The target was human bromodomain adjacent to zinc finger domain protein 2A.

Target sequence: GSGSGDVMRRRIATPEEVRLPLQHGWRREVRIKKGSHRWQGETWYYGPCGKRMKQFPEVIKYLSRNVVHSVRREHFSFSPRMPVGDFFEERDTPEGLQWVQLSAEEIPSRIQAITGKRG

Starting nanobody, numbered sequentially along the chain: QVQLQESGGGLVQAGGSLRLSCAASGGTSIIDLMGWFRQAPGKEREFVAASLWNSDDIYYADSVRGRFTISRDNAKNTVYLEMNSLKPEDTAVYYCAARDKRYPRYGPNGGMSFWGQGTQVTVSS

The two are predicted to dock like this:
């Protein structure tokens, strides 16, 4: 069966597993902004054709509707703490709110801010 | 410099078939994906089909699934789009596109790096 009460467990994907789709035409983006209590992150995937997917069930559907041999469902993670792909932060600039891409050096501190942990 | 040359467009009656070709030349080793997009008058350009260069992965838009078939000939750096059961709604300029594996794109649409000039497909009722 399905629904919110399912007891199936999810395996935690490793960063190496999550990098595999990026080697096969997928893109992973994490969008981070400051909320009222903590930093918040949202993960988006883009398939090879540019289709945006904001949640895991969309990826499952996309994989099932296409001929996909290079990757499987276990290679995807929507955790904003997974340090894979491109990270963007919403910042207030003179031109208004803008998404700014984070450098590799900035990403660890932002991931810690999402978890509330200092590193 | 990568260049893409489409061929095969034309006028066809509803229910008919057409086959489009797109040959890539000039520095093609950087391509990881080739495919087809289309743009009807007054509409945004939309994805049709794509084939990954390094795998057998194939992707289709829902509107063409089951009717269109993409294939490729790696020796000729060419992709084909076999369009069957054509409908008037398939009328559009069809563009070949290819992605440069060295420059990932940001944003919701992802980007193709190279585009052909387009070929007109007109499906009459």
């Amino acid at each position: 069966g399905s629904g919110s009460g399912d007891v199936m467990r999810r395996r935690i994907a490793t960063p190496e597993e999550v990098r595999l789709p990026l080697q096969h035409g997928w893109r992973r983006e994490v969008r981070i902004k400051k909320g009222s209590h903590r930093w918040q992150g949202e993960t988006w995937y883009y398939g090879p054709c540019g289709k945006r997917m904001k949640q895991f069930p969309e990826v499952i559907k996309y994989l099932s509707r296409n001929v996909v041999h290079s990757v499987r469902r276990e290679h995807f993670s929507f955790s904003p703490r997974m340090p894979v792909g491109d990270f963007f932060e919403e910042r207030d600039t003179p031109e208004g709110l803008q998404w700014v891409q984070l450098s590799a050096e900035e990403i660890p501190s932002r991931i810690q801010a999402i978890t509330g942990k200092r590193g | 410099q990568v260049q893409l040359q489409e061929s095969g467009g034309g006028l066809v009656q509803a229910g008919g078939s057409l086959r489009l070709s797109c040959a890539a030349s000039g520095g093609t080793s950087i391509i990881d994906l080739m495919g087809w997009f289309r743009q009807a008058p007054g509409k945004e350009r939309e994805f049709v089909a794509a084939s990954l260069w390094n795998s057998d992965d194939i992707y289709y838009a829902d509107s063409v699934r089951g009717r269109f078939t993409i294939s490729r000939d790696n020796a000729k750096n060419t992709v084909y789009l076999e369009m069957n059961s054509l409908k008037p709604e398939d009328t559009a300029v069809y563009y070949c596109a290819a992605r440069d594996k060295r420059y990932p794109r940001y944003g919701p649409n992802g980007g193709m790096s190279f585009w052909g000039q387009g070929t007109q497909v007109t499906v009459s009722s």

All structures and binding outcomes here came from computational prediction, and none was measured.

The first mutant was Leu52His/Asp57Leu/Gly107Ser. Binder Leu52 had rested against target His24 and Pro48, Asp57 had hydrogen-bonded to target His69 and Ser70, and Gly107 had grazed target Arg27. Predicted binding seemed far weaker than for the starting design, which remained the reference. No reliable pose emerged. Leucine cannot make aspartate's side-chain hydrogen bonds, but any of the swaps could have contributed.

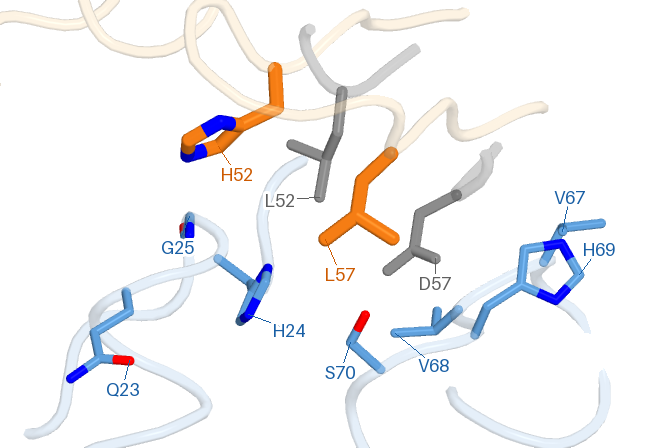
Asp57Leu and Leu52His near target His24, His69 and Ser70, with old side chains gray, new ones orange and target residues blue. Only one of the repeated predictions is pictured each time, with dashes for its possible hydrogen bonds; only those that persist from model to model count as bonds in the text.

Next came Tyr103Val/Pro108Ala/Gly110Thr in CDR3, where binder Tyr103 and Pro108 had made no consistent contact and Gly110 had only brushed target Arg27. Predicted affinity went up, and this mutant became the reference. Val103 stayed clear, while Ala108 settled against target Tyr46 and Thr110 against target Cys49. Binder Tyr59 gained a hydrogen bond to target Trp26, and binder Arg99 moved its backbone partner from target Gly25 to Pro48. The loop may have seated better, though no swap could be credited alone.

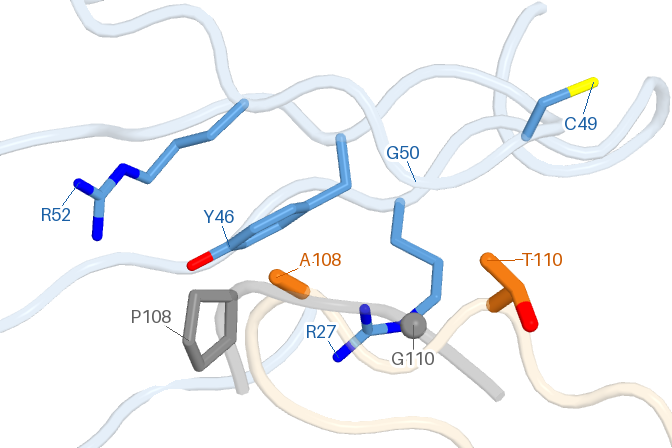
Gly110Thr and Pro108Ala with target Arg27, Tyr46 and Cys49.

Tyr106Arg replaced a CDR3 ring that had lain against target Phe88 and hydrogen-bonded to target Gln101. Modeling suggested that the binder gained affinity, and the swap joined the reference. Arg106 only skimmed target Arg27, Glu29 and Phe88, so direct contacts did not explain the gain. Attraction to the negative Glu29 was one possibility.

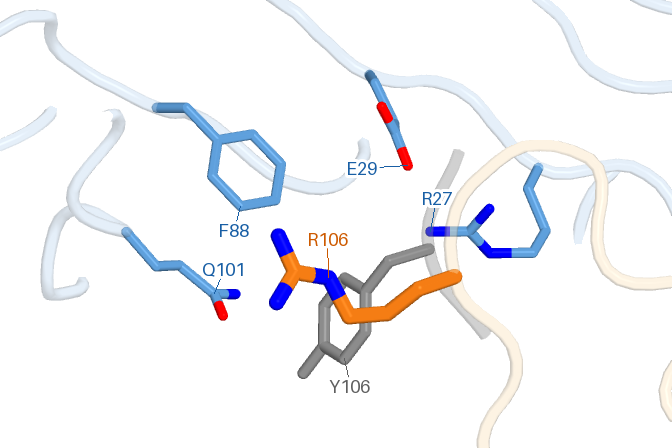
Tyr106Arg with target Arg27, Glu29, Phe88 and Gln101.

In Leu52Asn/Tyr59Phe/Arg99Phe, the binder's leucine had touched target His24 and Pro48, the tyrosine had bonded to Trp26 amid a largely hydrophobic patch, and the arginine had bonded to the Pro48 backbone. The combination hindered predicted binding and was dropped. Asn52 hardly reached the target, Phe59 kept most of its packing without the hydrogen bond, and Phe99 lay on target Gly25. CDR3 also lost backbone bonds to target Arg27 and Glu29, so a loosened loop may have been partly responsible.

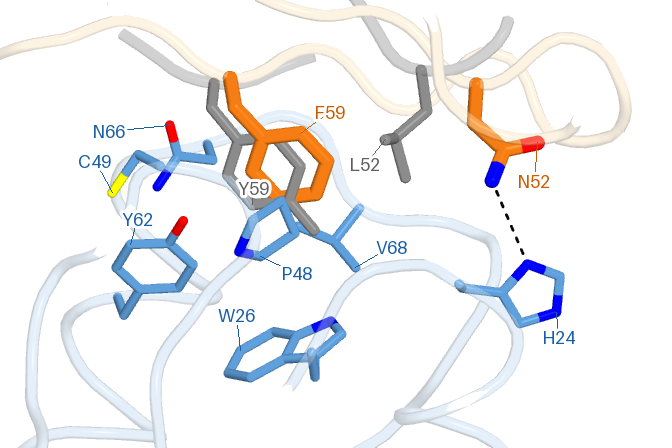
Tyr59Phe and Leu52Asn with target His24, Trp26, Pro48 and Tyr62.

Arg105Ser shortened a CDR3 residue that had hydrogen-bonded to the target's Gly25 backbone, leaned on its Arg27 and bonded to that residue through its own main chain. Predicted binding dropped steeply, and the arginine stayed. Ser105 still touched target Arg27 but made neither bond, suggesting that arginine's long reach helped fasten the loop.

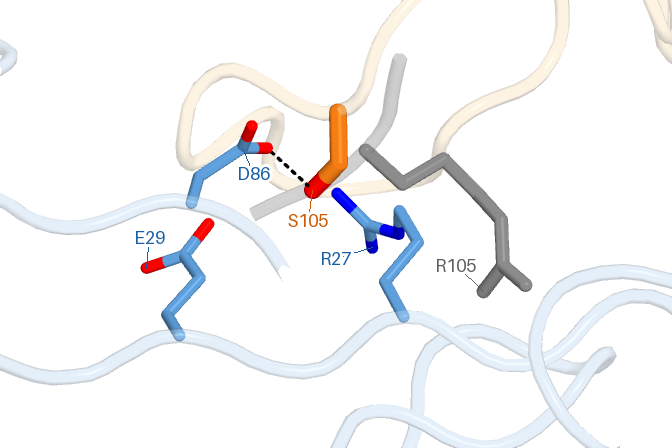
Arg105Ser, with the old binder laid onto the new pose, near target Arg27, Glu29 and Asp86.

Ile58Trp enlarged a CDR2 residue that had touched target Val67 and paired with it backbone to backbone. With this swap, recognition of the target was expected to continue about unaltered, and the reference stood. Trp58 kept both interactions, probably because main-chain pairing asked little of the side chain. Binder Tyr59 lost its bond to target Trp26 at no evident cost.

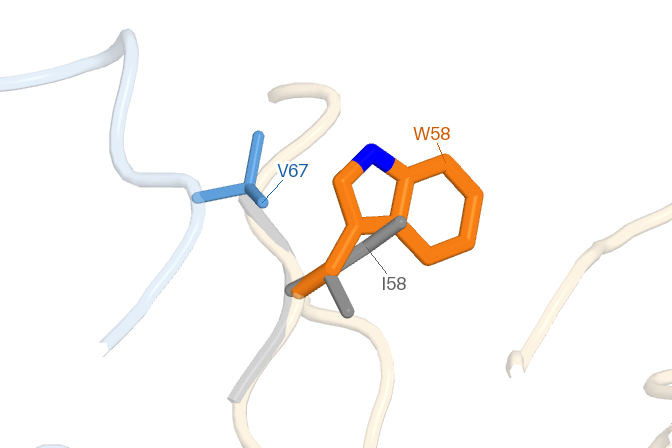
Ile58Trp beside target Val67.

Asp57Tyr changed the CDR2 residue that had nestled against target Val68 and Ser70, bonding to the His69 and Ser70 backbone and the Ser70 side chain. Predicted binding seemed far weaker than for the reference, which kept its aspartate. The model found no dependable pose. A compact carboxylate suits backbone amides and a serine hydroxyl, and a bulky ring presumably could not stand in for it.

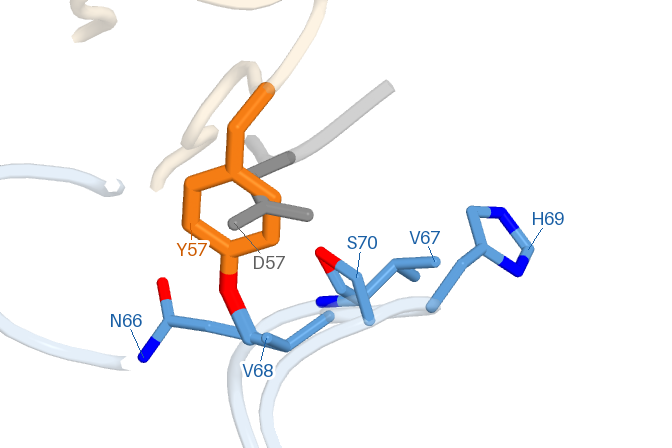
Asp57Tyr with target Val68, His69 and Ser70.

Thr110Val exchanged a hydroxyl for a methyl on a CDR3 residue resting against target Cys49. Computed affinity held roughly steady, and threonine was retained. The similarly shaped valine made the same contact, so the hydroxyl seemed dispensable.

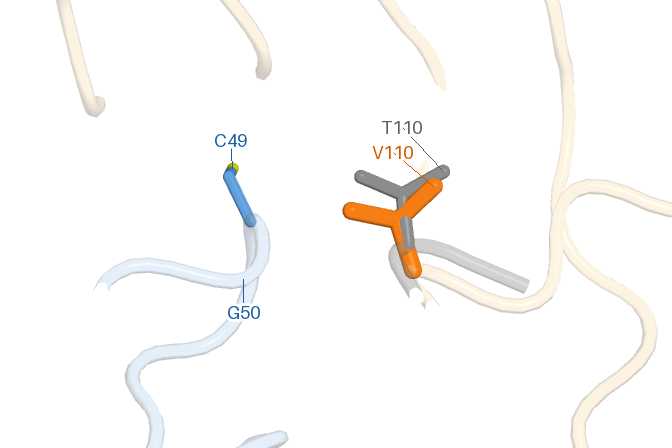
Thr110Val with target Cys49 and Gly50.

Asp57Tyr/Arg105Glu/Arg106Ser altered the binder's link to target His69 and Ser70, its link to Gly25 and Arg27, and its light touch near Glu29 and Phe88. Modeling suggested a large loss of affinity, and nothing was carried forward. There was no trustworthy pose. Asp57Tyr had done as much alone, so the effect of removing CDR3's positive charges could not be separated out.

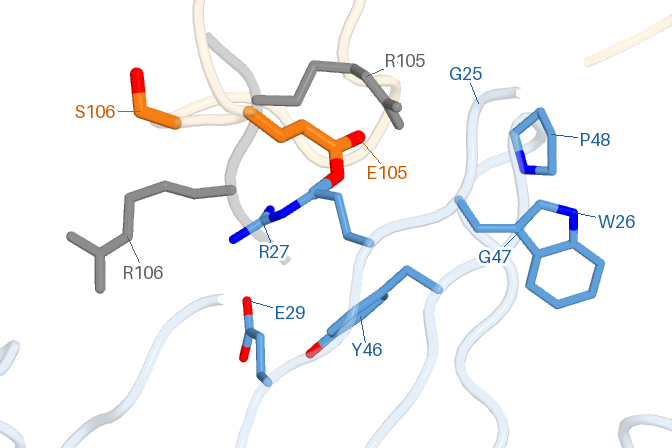
Arg105Glu and Arg106Ser with target Gly25, Arg27 and Glu29.

In Asp56Pro/Tyr59Ser/Arg105Ser, binder Asp56 had grazed target Val67 and His69, Tyr59 had spanned target Pro48, Cys49, Tyr62, Asn66 and Val68, and Arg105 had held target Gly25 and Arg27. The swaps severely hindered predicted binding and were discarded. The pose shifted, leaving Pro56 without steady contact and Ser59 touching only Cys49 and Tyr62. Ser105 found new bonds to target Arg27 and Glu29, while binder Asp57 lost part of its grip. Losing the ring probably hurt, although Arg105Ser was already costly alone.

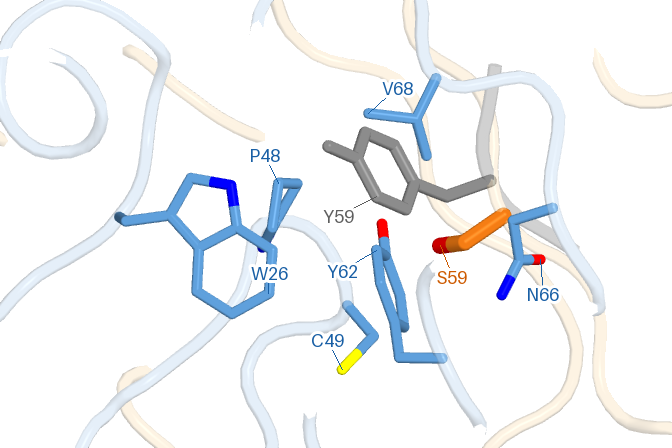
Tyr59Ser with target Trp26, Pro48, Cys49, Tyr62, Asn66 and Val68.

Ser55Phe/Arg106Tyr/Ala108Pro changed a CDR2 serine that had brushed target His24 and Ser70, and restored the starting residues where Arg106 had skimmed target Glu29 and Phe88 and Ala108 had met target Tyr46. Predicted binding fell sharply, leaving the reference in place. Phe55 pressed against His24 and Ser70, but Tyr106 merely grazed Arg27 and Pro108 lost steady contact. Binder Tyr59 and Arg99 also lost their hydrogen bonds. Undoing the earlier CDR3 swaps plausibly outweighed any added packing.

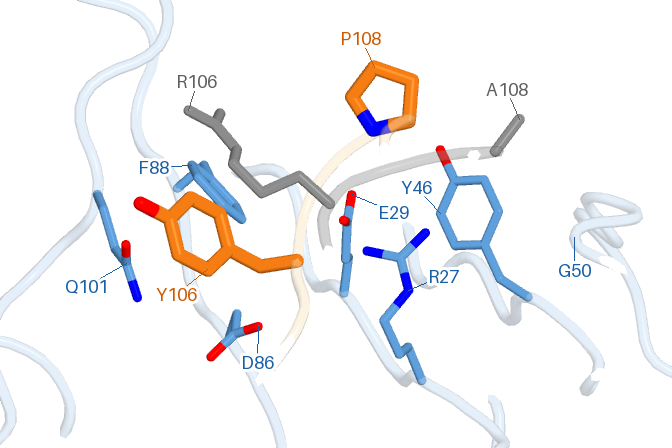
Arg106Tyr and Ala108Pro with target Arg27, Glu29, Tyr46 and Phe88.

Asp56Ser removed a CDR2 charge that had only lightly met target Val67 and His69. Recognition was expected to remain much the same, and the swap was not adopted. Serine made the same glancing contacts, so this aspartate, unlike its neighbor Asp57, appeared to contribute little.

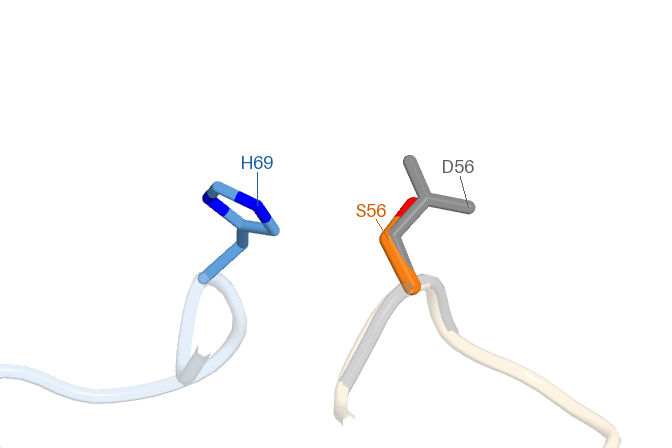
Asp56Ser beside target His69.

In Trp53Val/Ile58Ala/Met112Ile, only binder Ile58 had made steady contact, through packing and backbone pairing with target Val67. Predicted binding seemed stronger, and this mutant became the reference. Ala58 kept the pairing without the packing, while Val53 and Ile112 stayed off the target. Binder Leu33 came against target Pro48, Thr110 left target Cys49, and binder Arg65 lost its bond to the backbone of target Arg65. These contacts did not explain the gain, which may have arisen within the nanobody.

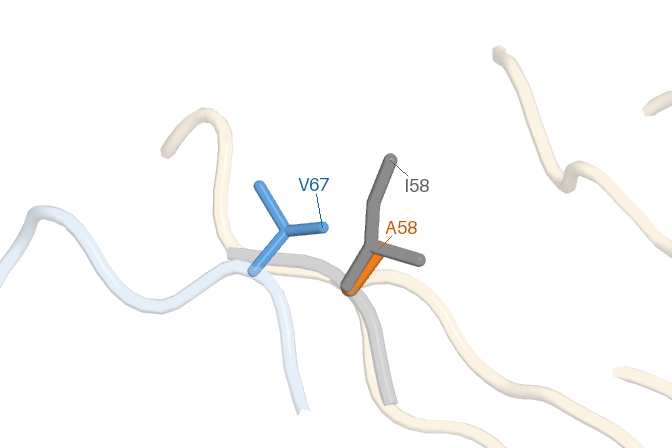
Ile58Ala beside target Val67.

Gly107Tyr put a ring on a CDR3 residue whose backbone had hydrogen-bonded to target Arg27 and Glu29. Predicted affinity went down, and the glycine was kept. Tyr107 made no consistent contact, binder Ala108 left target Tyr46, and binder Tyr59 lost its bond to target Trp26. Having no side chain probably let the loop approach the target strand closely.

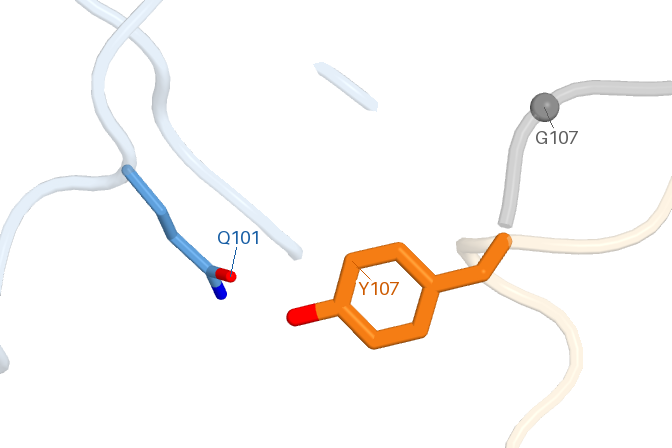
Gly107Tyr, with the old binder laid onto the new pose, near target Gln101.

Asp56Ile/Gly107Ile/Ala108Tyr added bulk where the binder had grazed target Val67 and His69, bonded to Arg27 and Glu29, and rested on Tyr46, respectively. Modeling suggested that the binder lost much of its affinity, and the reference stood. Ile56 touched His69 and Ile107 touched Glu29, but the backbone bonds from position 107 disappeared and Tyr108 found no steady partner. Crowding in CDR3 again seemed likely, though the swaps were not separated.

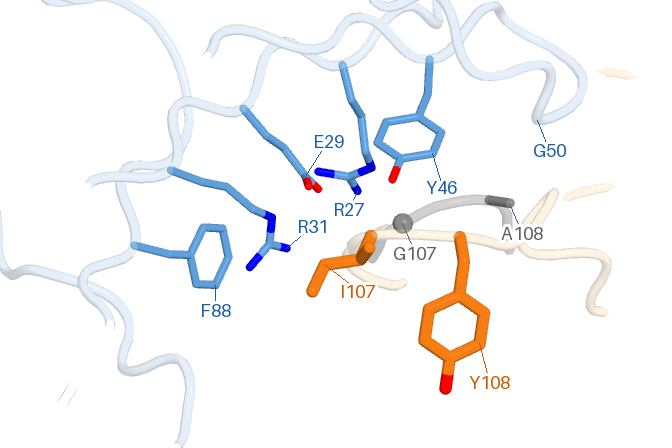
Gly107Ile and Ala108Tyr with target Arg27, Glu29 and Tyr46.

Arg105Gly removed the binder side chain that had reached the target's Gly25 backbone and lain along its Arg27. The swap hindered predicted binding and was not kept. Gly105 barely met Arg27, and binder Ala108 left target Tyr46. A new backbone bond from binder Asn109 to target Arg27 apparently could not compensate. As with serine, lost reach was the likely cause.

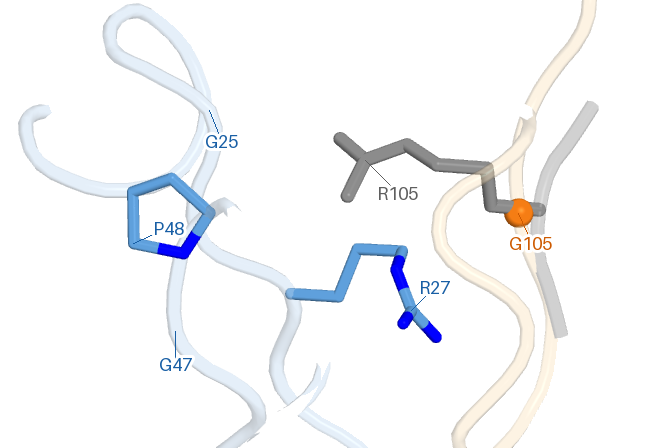
Arg105Gly with target Gly25, Arg27 and Pro48.

The best design overall carried Trp53Val/Ile58Ala/Tyr103Val/Tyr106Arg/Pro108Ala/Gly110Thr/Met112Ile. It was predicted to bind far better than the starting nanobody, with a confidently modeled interface.

Final sequence: QVQLQESGGGLVQAGGSLRLSCAASGGTSIIDLMGWFRQAPGKEREFVAASLVNSDDAYYADSVRGRFTISRDNAKNTVYLEMNSLKPEDTAVYYCAARDKRVPRRGANTGISFWGQGTQVTVSS

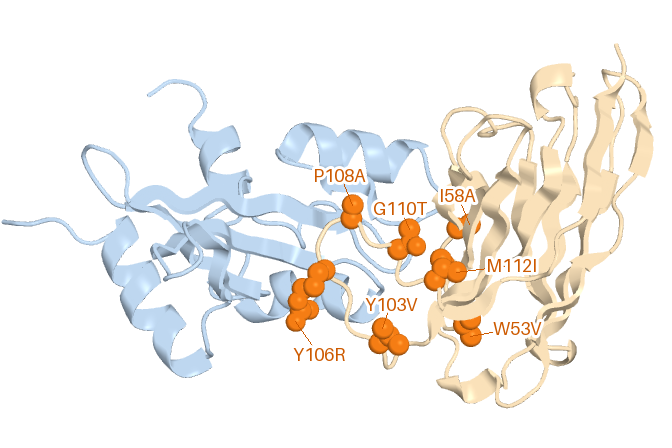
The whole final complex, with the target pale blue, the binder pale orange and side chains that differ from the start as orange spheres.

The predictions favored a binder that held the target through both CDR2 and CDR3, with many hydrogen bonds involving backbone. In CDR2, that meant a compact, acidic Asp57 against target His69 and Ser70, main-chain pairing from position 58 to target Val67, and probably an aromatic Tyr59 over target Pro48, Cys49, Tyr62 and Val68. Binder Leu33, Phe47 and Leu52 added hydrophobic packing, and binder Asp62 formed a salt bridge with target Arg65, though none was tested alone.

In CDR3, the predictions favored a long Arg105 reaching target Gly25, arginine over tyrosine at 106, glycine at 107 against target Arg27 and Glu29, and probably a small residue at 108 against target Tyr46. Binder positions 56, 58 and 110 tolerated some change. The swaps to avoid, by these predictions, were bulky replacements for Asp57, shortening of Arg105, and large side chains at 107 and probably 108.